Biochemist: The target is a MarR family winged helix-turn-helix transcriptional regulator from Actinomycetes: MTASHHMDRNSFEWMRWIVWAQRKGGEEWFRKRELSPEQAFVLGYLLQNPGAIQRDIAQVSRTSAASVSSLLKGMERRGLIERRTGGEGDDRSKRVHLTRTARELIDGIEAAMAGVEEGILAPLDEAERASLHTLLAKITANLSQPTLDGACSEL

The starting design is a 90-residue minibinder: SEEEDEELSRMIQKLIAALDSFKPKSEDQADLRMWLAPQLLYTTVKFQRAKAAGGGGSSAARADVRSRLRSIASQFYGIEPDSEEIDRVL

Co-folded model of the target and the binder:
Amino acid sequence: MTASHHMDRNSFEWMRWIVWAQRKGGEEWFRKRELSPEQAFVLGYLLQNPGAIQRDIAQVSRTSAASVSSLLKGMERRGLIERRTGGEGDDRSKRVHLTRTARELIDGIEAAMAGVEEGILAPLDEAERASLHTLLAKITANLSQPTLDGACSEL
Amino acid sequence: SEEEDEELSRMIQKLIAALDSFKPKSEDQADLRMWLAPQLLYTTVKFQRAKAAGGGGSSAARADVRSRLRSIASQFYGIEPDSEEIDRVL
Repeated sequence: MTASHHMDRNSFEWMRWIVWAQRKGGEEWFRKRELSPEQAFVLGYLLQNPGAIQRDIAQVSRTSAASVSSLLKGMERRGLIERRTGGEGDDRSKRVHLTRTARELIDGIEAAMAGVEEGILAPLDEAERASLHTLLAKITANLSQPTLDGACSEL
Repeated sequence: SEEEDEELSRMIQKLIAALDSFKPKSEDQADLRMWLAPQLLYTTVKFQRAKAAGGGGSSAARADVRSRLRSIASQFYGIEPDSEEIDRVL
């Protein structure tokens, strides 16, 4: 048997797998709810801005009005949003509100997010978790800060 | 405070815009976006609940919301969460 047949026990391989598991948890959250990231962003926006018009939503997402219209139509078909008539001008006749169904869907997010973190850390007891936290803090304190400009979103 | 709530709301709105408009160029970037989206939605829900509760009893919740927003920005922009640079993107 050559060394190439043995499993690599490099700690950075494990850290990469942990990060991957965390990110797959986010993917699973979306899959279970049949939500796209774009739909989640609209939900978050409408929590902040009840009764927003389609134009406002399109400006935030920096996407075409047609793309936003299609997205909102899909959300409306699923009962996540409803459009209400304001009775004044065209813009106000298209006010978008979250439904009770959307609010109930969102209510489960806290338990789901806690479950992802707990599932990853489940093999560790409290003392081991505290030790891990301390060691990671020590390592990161020695690293150069990733100094990218504020407009950069590269990994 | 009302000024804090306005600030936190603005931070949430900026992160929504940034994550929504972001076009991943790699599988790692796409995975990060998939993870940060529910984190931001969760943080927004926590904020709305803290606002609805009002008063000093929700002071810890607001601090937690702020910390989570800075963490999301740190992960997305690749900058230190305690730096002034975070304040500029938020």

How does it sit?

Structural biologist: Its first helix lies along target Phe41, Tyr45, Gln48 and Val60. Its second covers a hydrophobic patch including target Trp29, Phe30, Ile109 and Met113, with salt bridges on either side. All structures and binding effects here are a model's plausible guesses, not measurements.

Biochemist: With that design as the reference, what does A17P do?

Structural biologist: Binder Ala17 touches target Val60. The mutation is predicted to destabilize the complex greatly. No reliable pose emerges, probably because proline, lacking a backbone NH, disrupts the first helix.

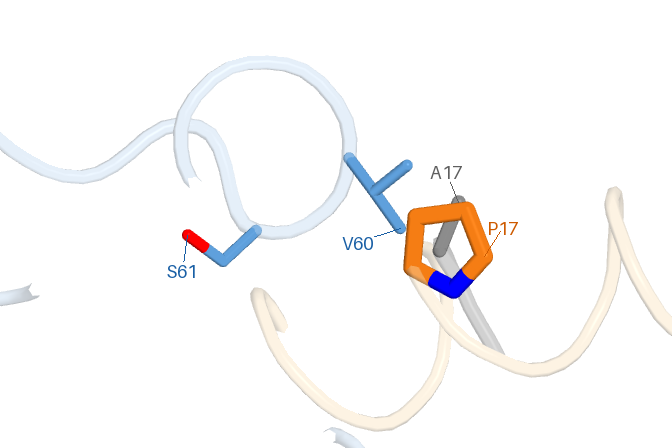
A17P is overlaid on the reference pose near target Val60 and Ser61, with the old side chain gray, the new orange and target residues blue. Each close-up shows one of several predicted models, with close polar atoms joined by dashes; the text counts only contacts that most of the models share.

Biochemist: What about P38Y+L41D+R49K?

Structural biologist: In the binder's second helix, Pro38 and Leu41 cover the hydrophobic patch, while Arg49 pairs with target Asp107 and Glu110. This trial ranks far worse. The binder's placement becomes uncertain; burying aspartate's charge is a plausible cause, though no mutation is isolated.

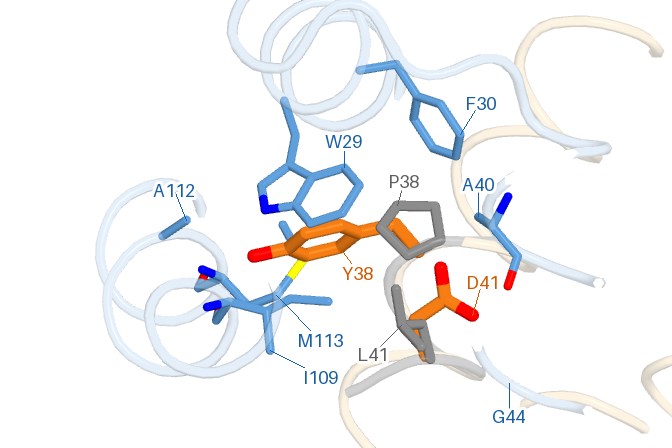
L41D and P38Y are overlaid on the reference pose near target Trp29, Phe30 and Ile109.

Biochemist: And L19E+F76Q+E80R?

Structural biologist: Binder Leu19 touches target Phe41; binder Phe76, in the third helix, and Glu80, in a loop, lack consistent contacts. By the model, this variant is far less likely to bind. It has no dependable pose. Polar replacements may spoil both the interface and the binder's own packing.

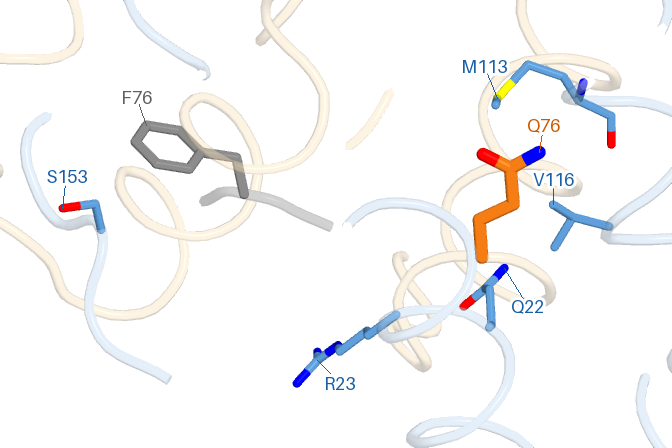
F76Q is overlaid on the reference pose near target Gln22, Met113 and Val116.

Biochemist: How does A17V+Q29E+R33F fare?

Structural biologist: Binder Ala17 meets target Val60, binder Gln29 has no regular partner, and binder Arg33 pairs with target Glu38. The combination is predicted to be strongly deleterious. The pose is unresolved, but phenylalanine cannot keep that salt bridge, which may contribute.

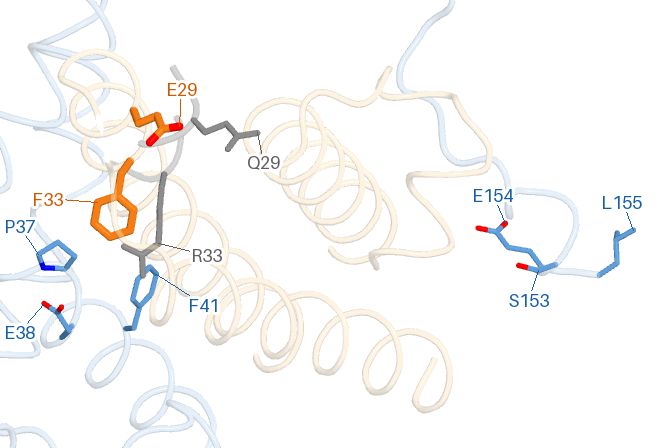
R33F and Q29E appear with target Pro37, Glu38 and Phe41.

Biochemist: What happens with S9K+L32E+V45A?

Structural biologist: Binder Ser9 hydrogen-bonds to target Gln48, while binder Leu32 and Val45 touch target Arg23 and Ile106, respectively. Binding is predicted to weaken sharply. No convincing arrangement remains, perhaps because a hydrogen bond and hydrophobic packing suffer together.

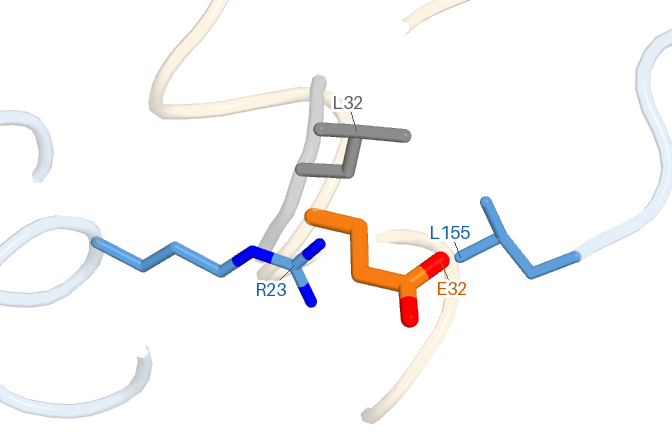
L32E is overlaid on the reference pose near target Arg23 and Leu155.

Biochemist: And L19V+W35F+L41I?

Structural biologist: Binder Leu19 meets target Phe41; binder Trp35 meets target Gln22, Arg23 and Val116; binder Leu41 meets target Trp29, Leu43 and Ile109. The variant ranks far worse and cannot be placed reliably. All remain hydrophobic, so shape may matter, or the lower helix propensity of valine and isoleucine.

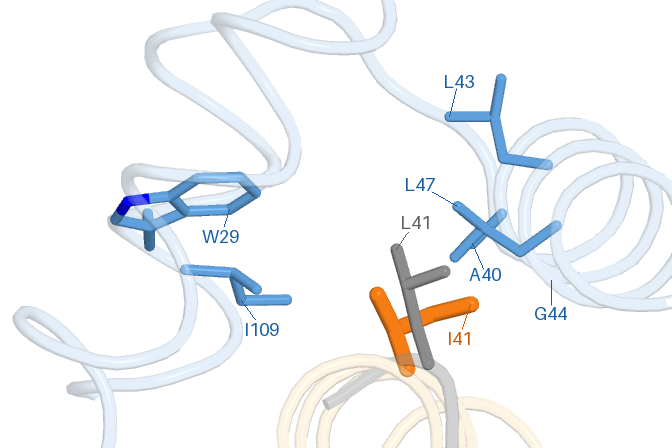
L41I appears with target Trp29, Leu43 and Ile109.

Biochemist: What does Y42R do?

Structural biologist: Binder Tyr42 rests against target Ile109, Glu110 and Met113. Arginine is predicted to destabilize the complex severely. It forms salt bridges with target Glu110 and Glu117 but leaves Ile109, and binder Lys46 replaces Arg49 as a partner of target Glu110. Charge pairing apparently cannot substitute for aromatic packing here.

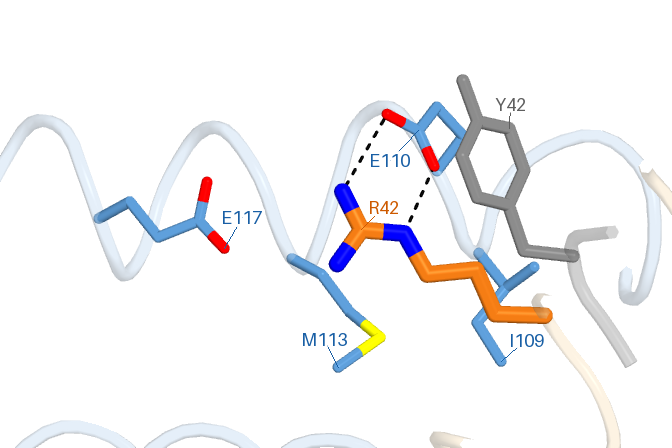
Y42R appears with target Ile109, Glu110, Met113 and Glu117.

Biochemist: How about T44S+Q48Y?

Structural biologist: Binder Thr44 touches target Gly44, Leu47 and Gln48, and binder Gln48 hydrogen-bonds to that same target glutamine. The pair is predicted to be highly deleterious, so the starting design remains the reference. The pose is uncertain; losing threonine's methyl and glutamine's amide may undo a close fit.

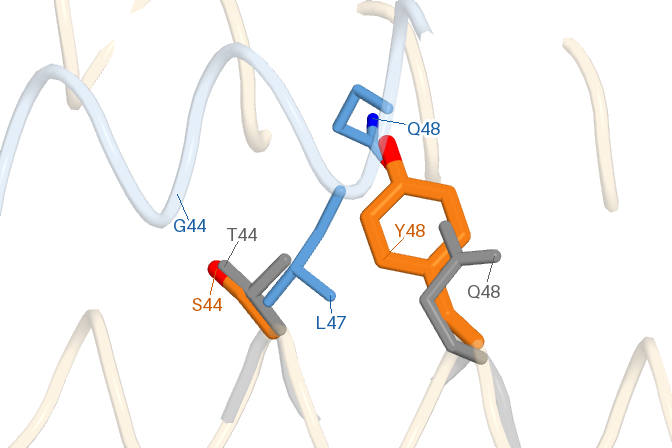
T44S and Q48Y are overlaid on the reference pose near target Gly44, Leu47 and Gln48.

Biochemist: And P38I?

Structural biologist: Binder Pro38 contacts target Trp29, Phe30 and Met113. The mutation is predicted to strengthen binding, and this variant becomes the reference. Isoleucine touches target Gly26, Phe30 and Met113, while binder Val45 gains target Ile109. It probably preserves hydrophobic coverage while restoring a helical hydrogen bond.

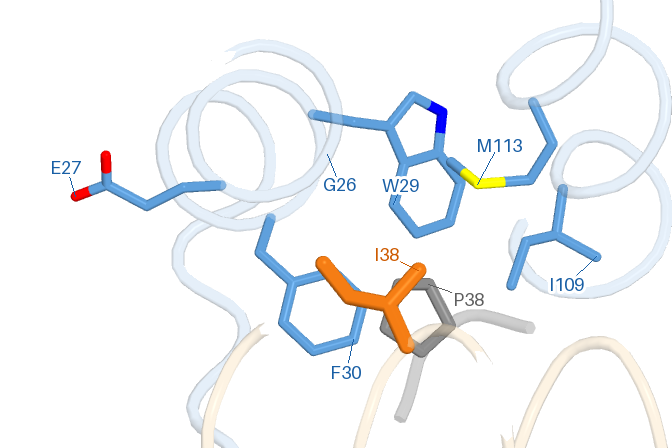
P38I appears with target Gly26, Phe30 and Met113.

Biochemist: What comes of D20F+M34F+E80S?

Structural biologist: Binder Asp20 touches target Phe41 and hydrogen-bonds to target Ser61, but sits near the like-charged target Glu38. Binder Met34 meets target Glu27, Phe30 and Pro37; binder Glu80 grazes target Ser144. The trial ranks better, and all three mutations enter the reference.

Binder Phe20 nestles among target Glu38, Phe41, Val42, Ile57, Val60, Ser61 and Leu71. Binder Phe34 keeps methionine's partners, and Ser80 only brushes target Pro146. Filling a largely hydrophobic pocket while removing repulsion seems the likeliest explanation, though D20F is not tested alone.

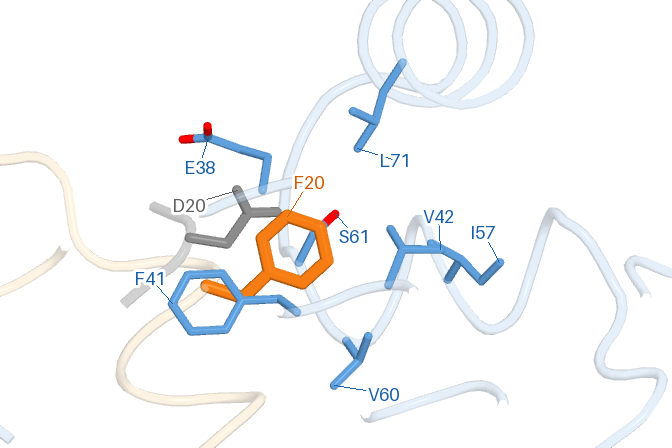
D20F appears with target Glu38, Phe41, Val42, Ile57 and Leu71.

Biochemist: What about L32M+V45I?

Structural biologist: Binder Leu32 now only skims target Arg23, and binder Val45 touches target Ile106. The pair is predicted to be beneficial and joins the reference. Binder Met32 stays marginal, whereas Ile45 spans target Ile106, Ile109 and Glu110. Its extra carbon may improve the fit, although binder Leu41 loses target Ile109.

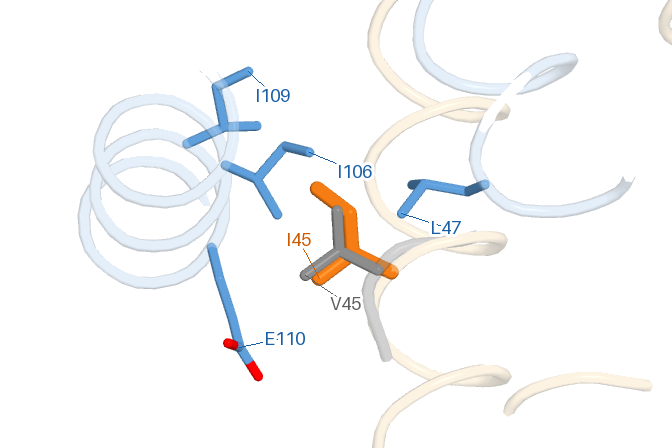
V45I appears with target Ile106, Ile109 and Glu110.

Biochemist: And F22L+F34S?

Structural biologist: Binder Phe22, in a loop, touches target Leu155; binder Phe34 lies against target Glu27, Phe30, Arg31 and Pro37. By the model, the variant is less likely to bind. Binder Leu22 has no lasting contact, and Ser34 retains only target Glu27. Lost packing at either position could be responsible.

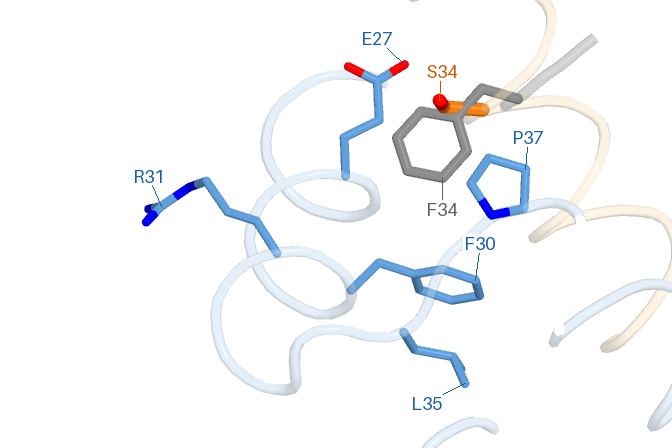
F34S appears with target Glu27, Phe30, Arg31 and Pro37.

Biochemist: How does Q29R+F34M compare?

Structural biologist: Binder Gln29 still lacks a regular partner, and Phe34 covers the patch just described. The change is predicted to be neutral, so the reference stays. Binder Arg29 finds no steady partner either, while Met34 holds target Phe30 and Pro37, suggesting that a sizeable nonpolar side chain suffices.

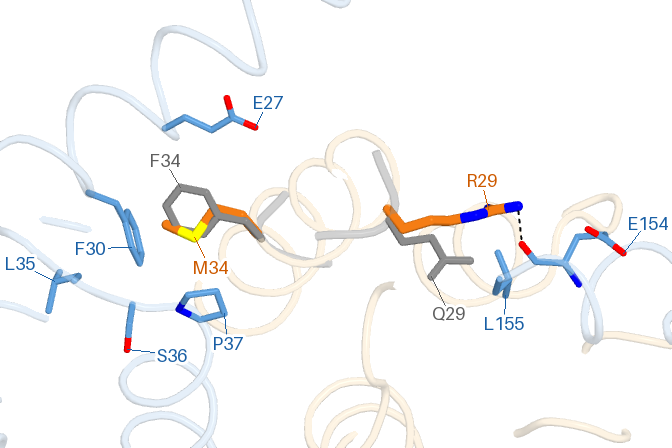
F34M and Q29R appear with target Phe30, Pro37 and Glu154.

Biochemist: What does L41F+I45L do?

Structural biologist: Binder Leu41 now contacts target Phe30, Ala40 and Leu43; binder Ile45 contacts target Ile106, Ile109 and Glu110. This trial ranks far worse. Binder Phe41 reaches target Leu43, Gly44, Ile106 and Ile109, while binder Leu45 keeps only target Ile106. Binder Ser9 also loses its backbone hydrogen bond to target Gln48, so the reshaped side chains may shift the whole binder.

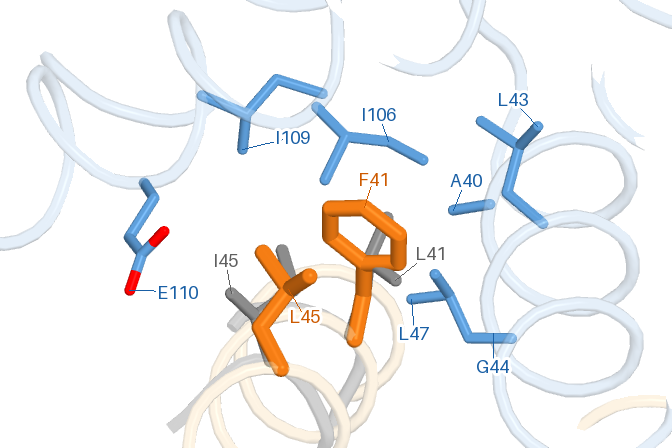
L41F and I45L appear with target Leu43, Ile106 and Ile109.

Biochemist: And F34Y+I38V?

Structural biologist: Binder Phe34 and Ile38 both touch target Glu27 and Phe30, with the ring also reaching target Arg31 and Pro37. The variant ranks about the same, leaving the reference unchanged. Binder Tyr34 adds target Ser36 and a hydrogen bond to the backbone of target Leu35, while binder Val38 keeps only target Phe30. Gain and loss may cancel, or both may be small.

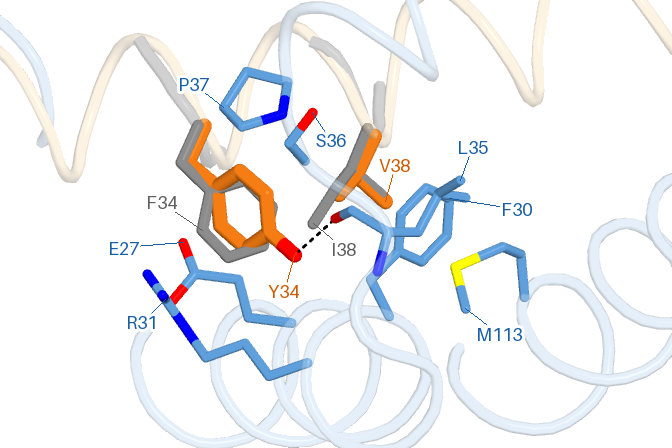
F34Y and I38V appear with target Phe30, Leu35 and Ser36.

Biochemist: Which design comes out best overall?

Structural biologist: The one carrying D20F+L32M+M34F+P38I+V45I+E80S. It ranks far better than the start and has a confidently predicted interface: SEEEDEELSRMIQKLIAALFSFKPKSEDQADMRFWLAIQLLYTTIKFQRAKAAGGGGSSAARADVRSRLRSIASQFYGISPDSEEIDRVL

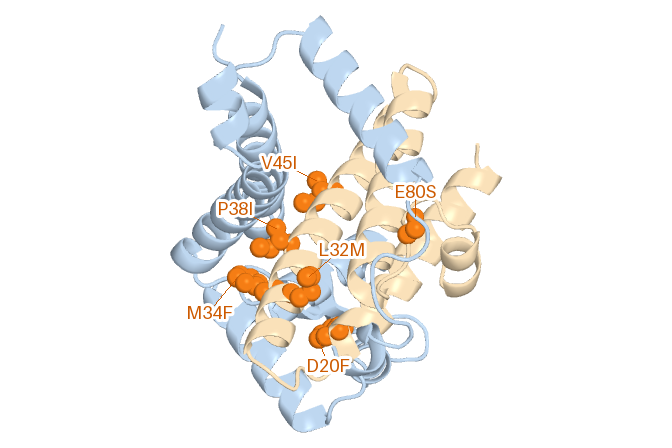
The final complex shows the target in pale blue and the binder in pale orange, with side chains that differ from the start as orange spheres.

Biochemist: So what does this target want from a binder?

Structural biologist: The predictions favor two regular helices presenting well-fitted hydrophobic side chains. On the binder, that means phenylalanine at 20 for the pocket beside target Phe41, isoleucine or perhaps valine at 38 against target Phe30, leucine at 41, tyrosine at 42, and isoleucine at 45 against target Ile106 and Ile109. Position 34 appears to accept phenylalanine, methionine or tyrosine.

Around that core, the favored designs keep binder Arg33 and Arg49 paired with target acids, and binder Ser9 and Gln48 hydrogen-bonded to target Gln48. The predictions argue against proline at binder position 17 or 38 and arginine at 42. Less certainly, because those mutations come in combinations, they disfavor acids at 19, 20 or 41, serine at 34, and reshaping binder Leu41, even with another hydrophobic residue.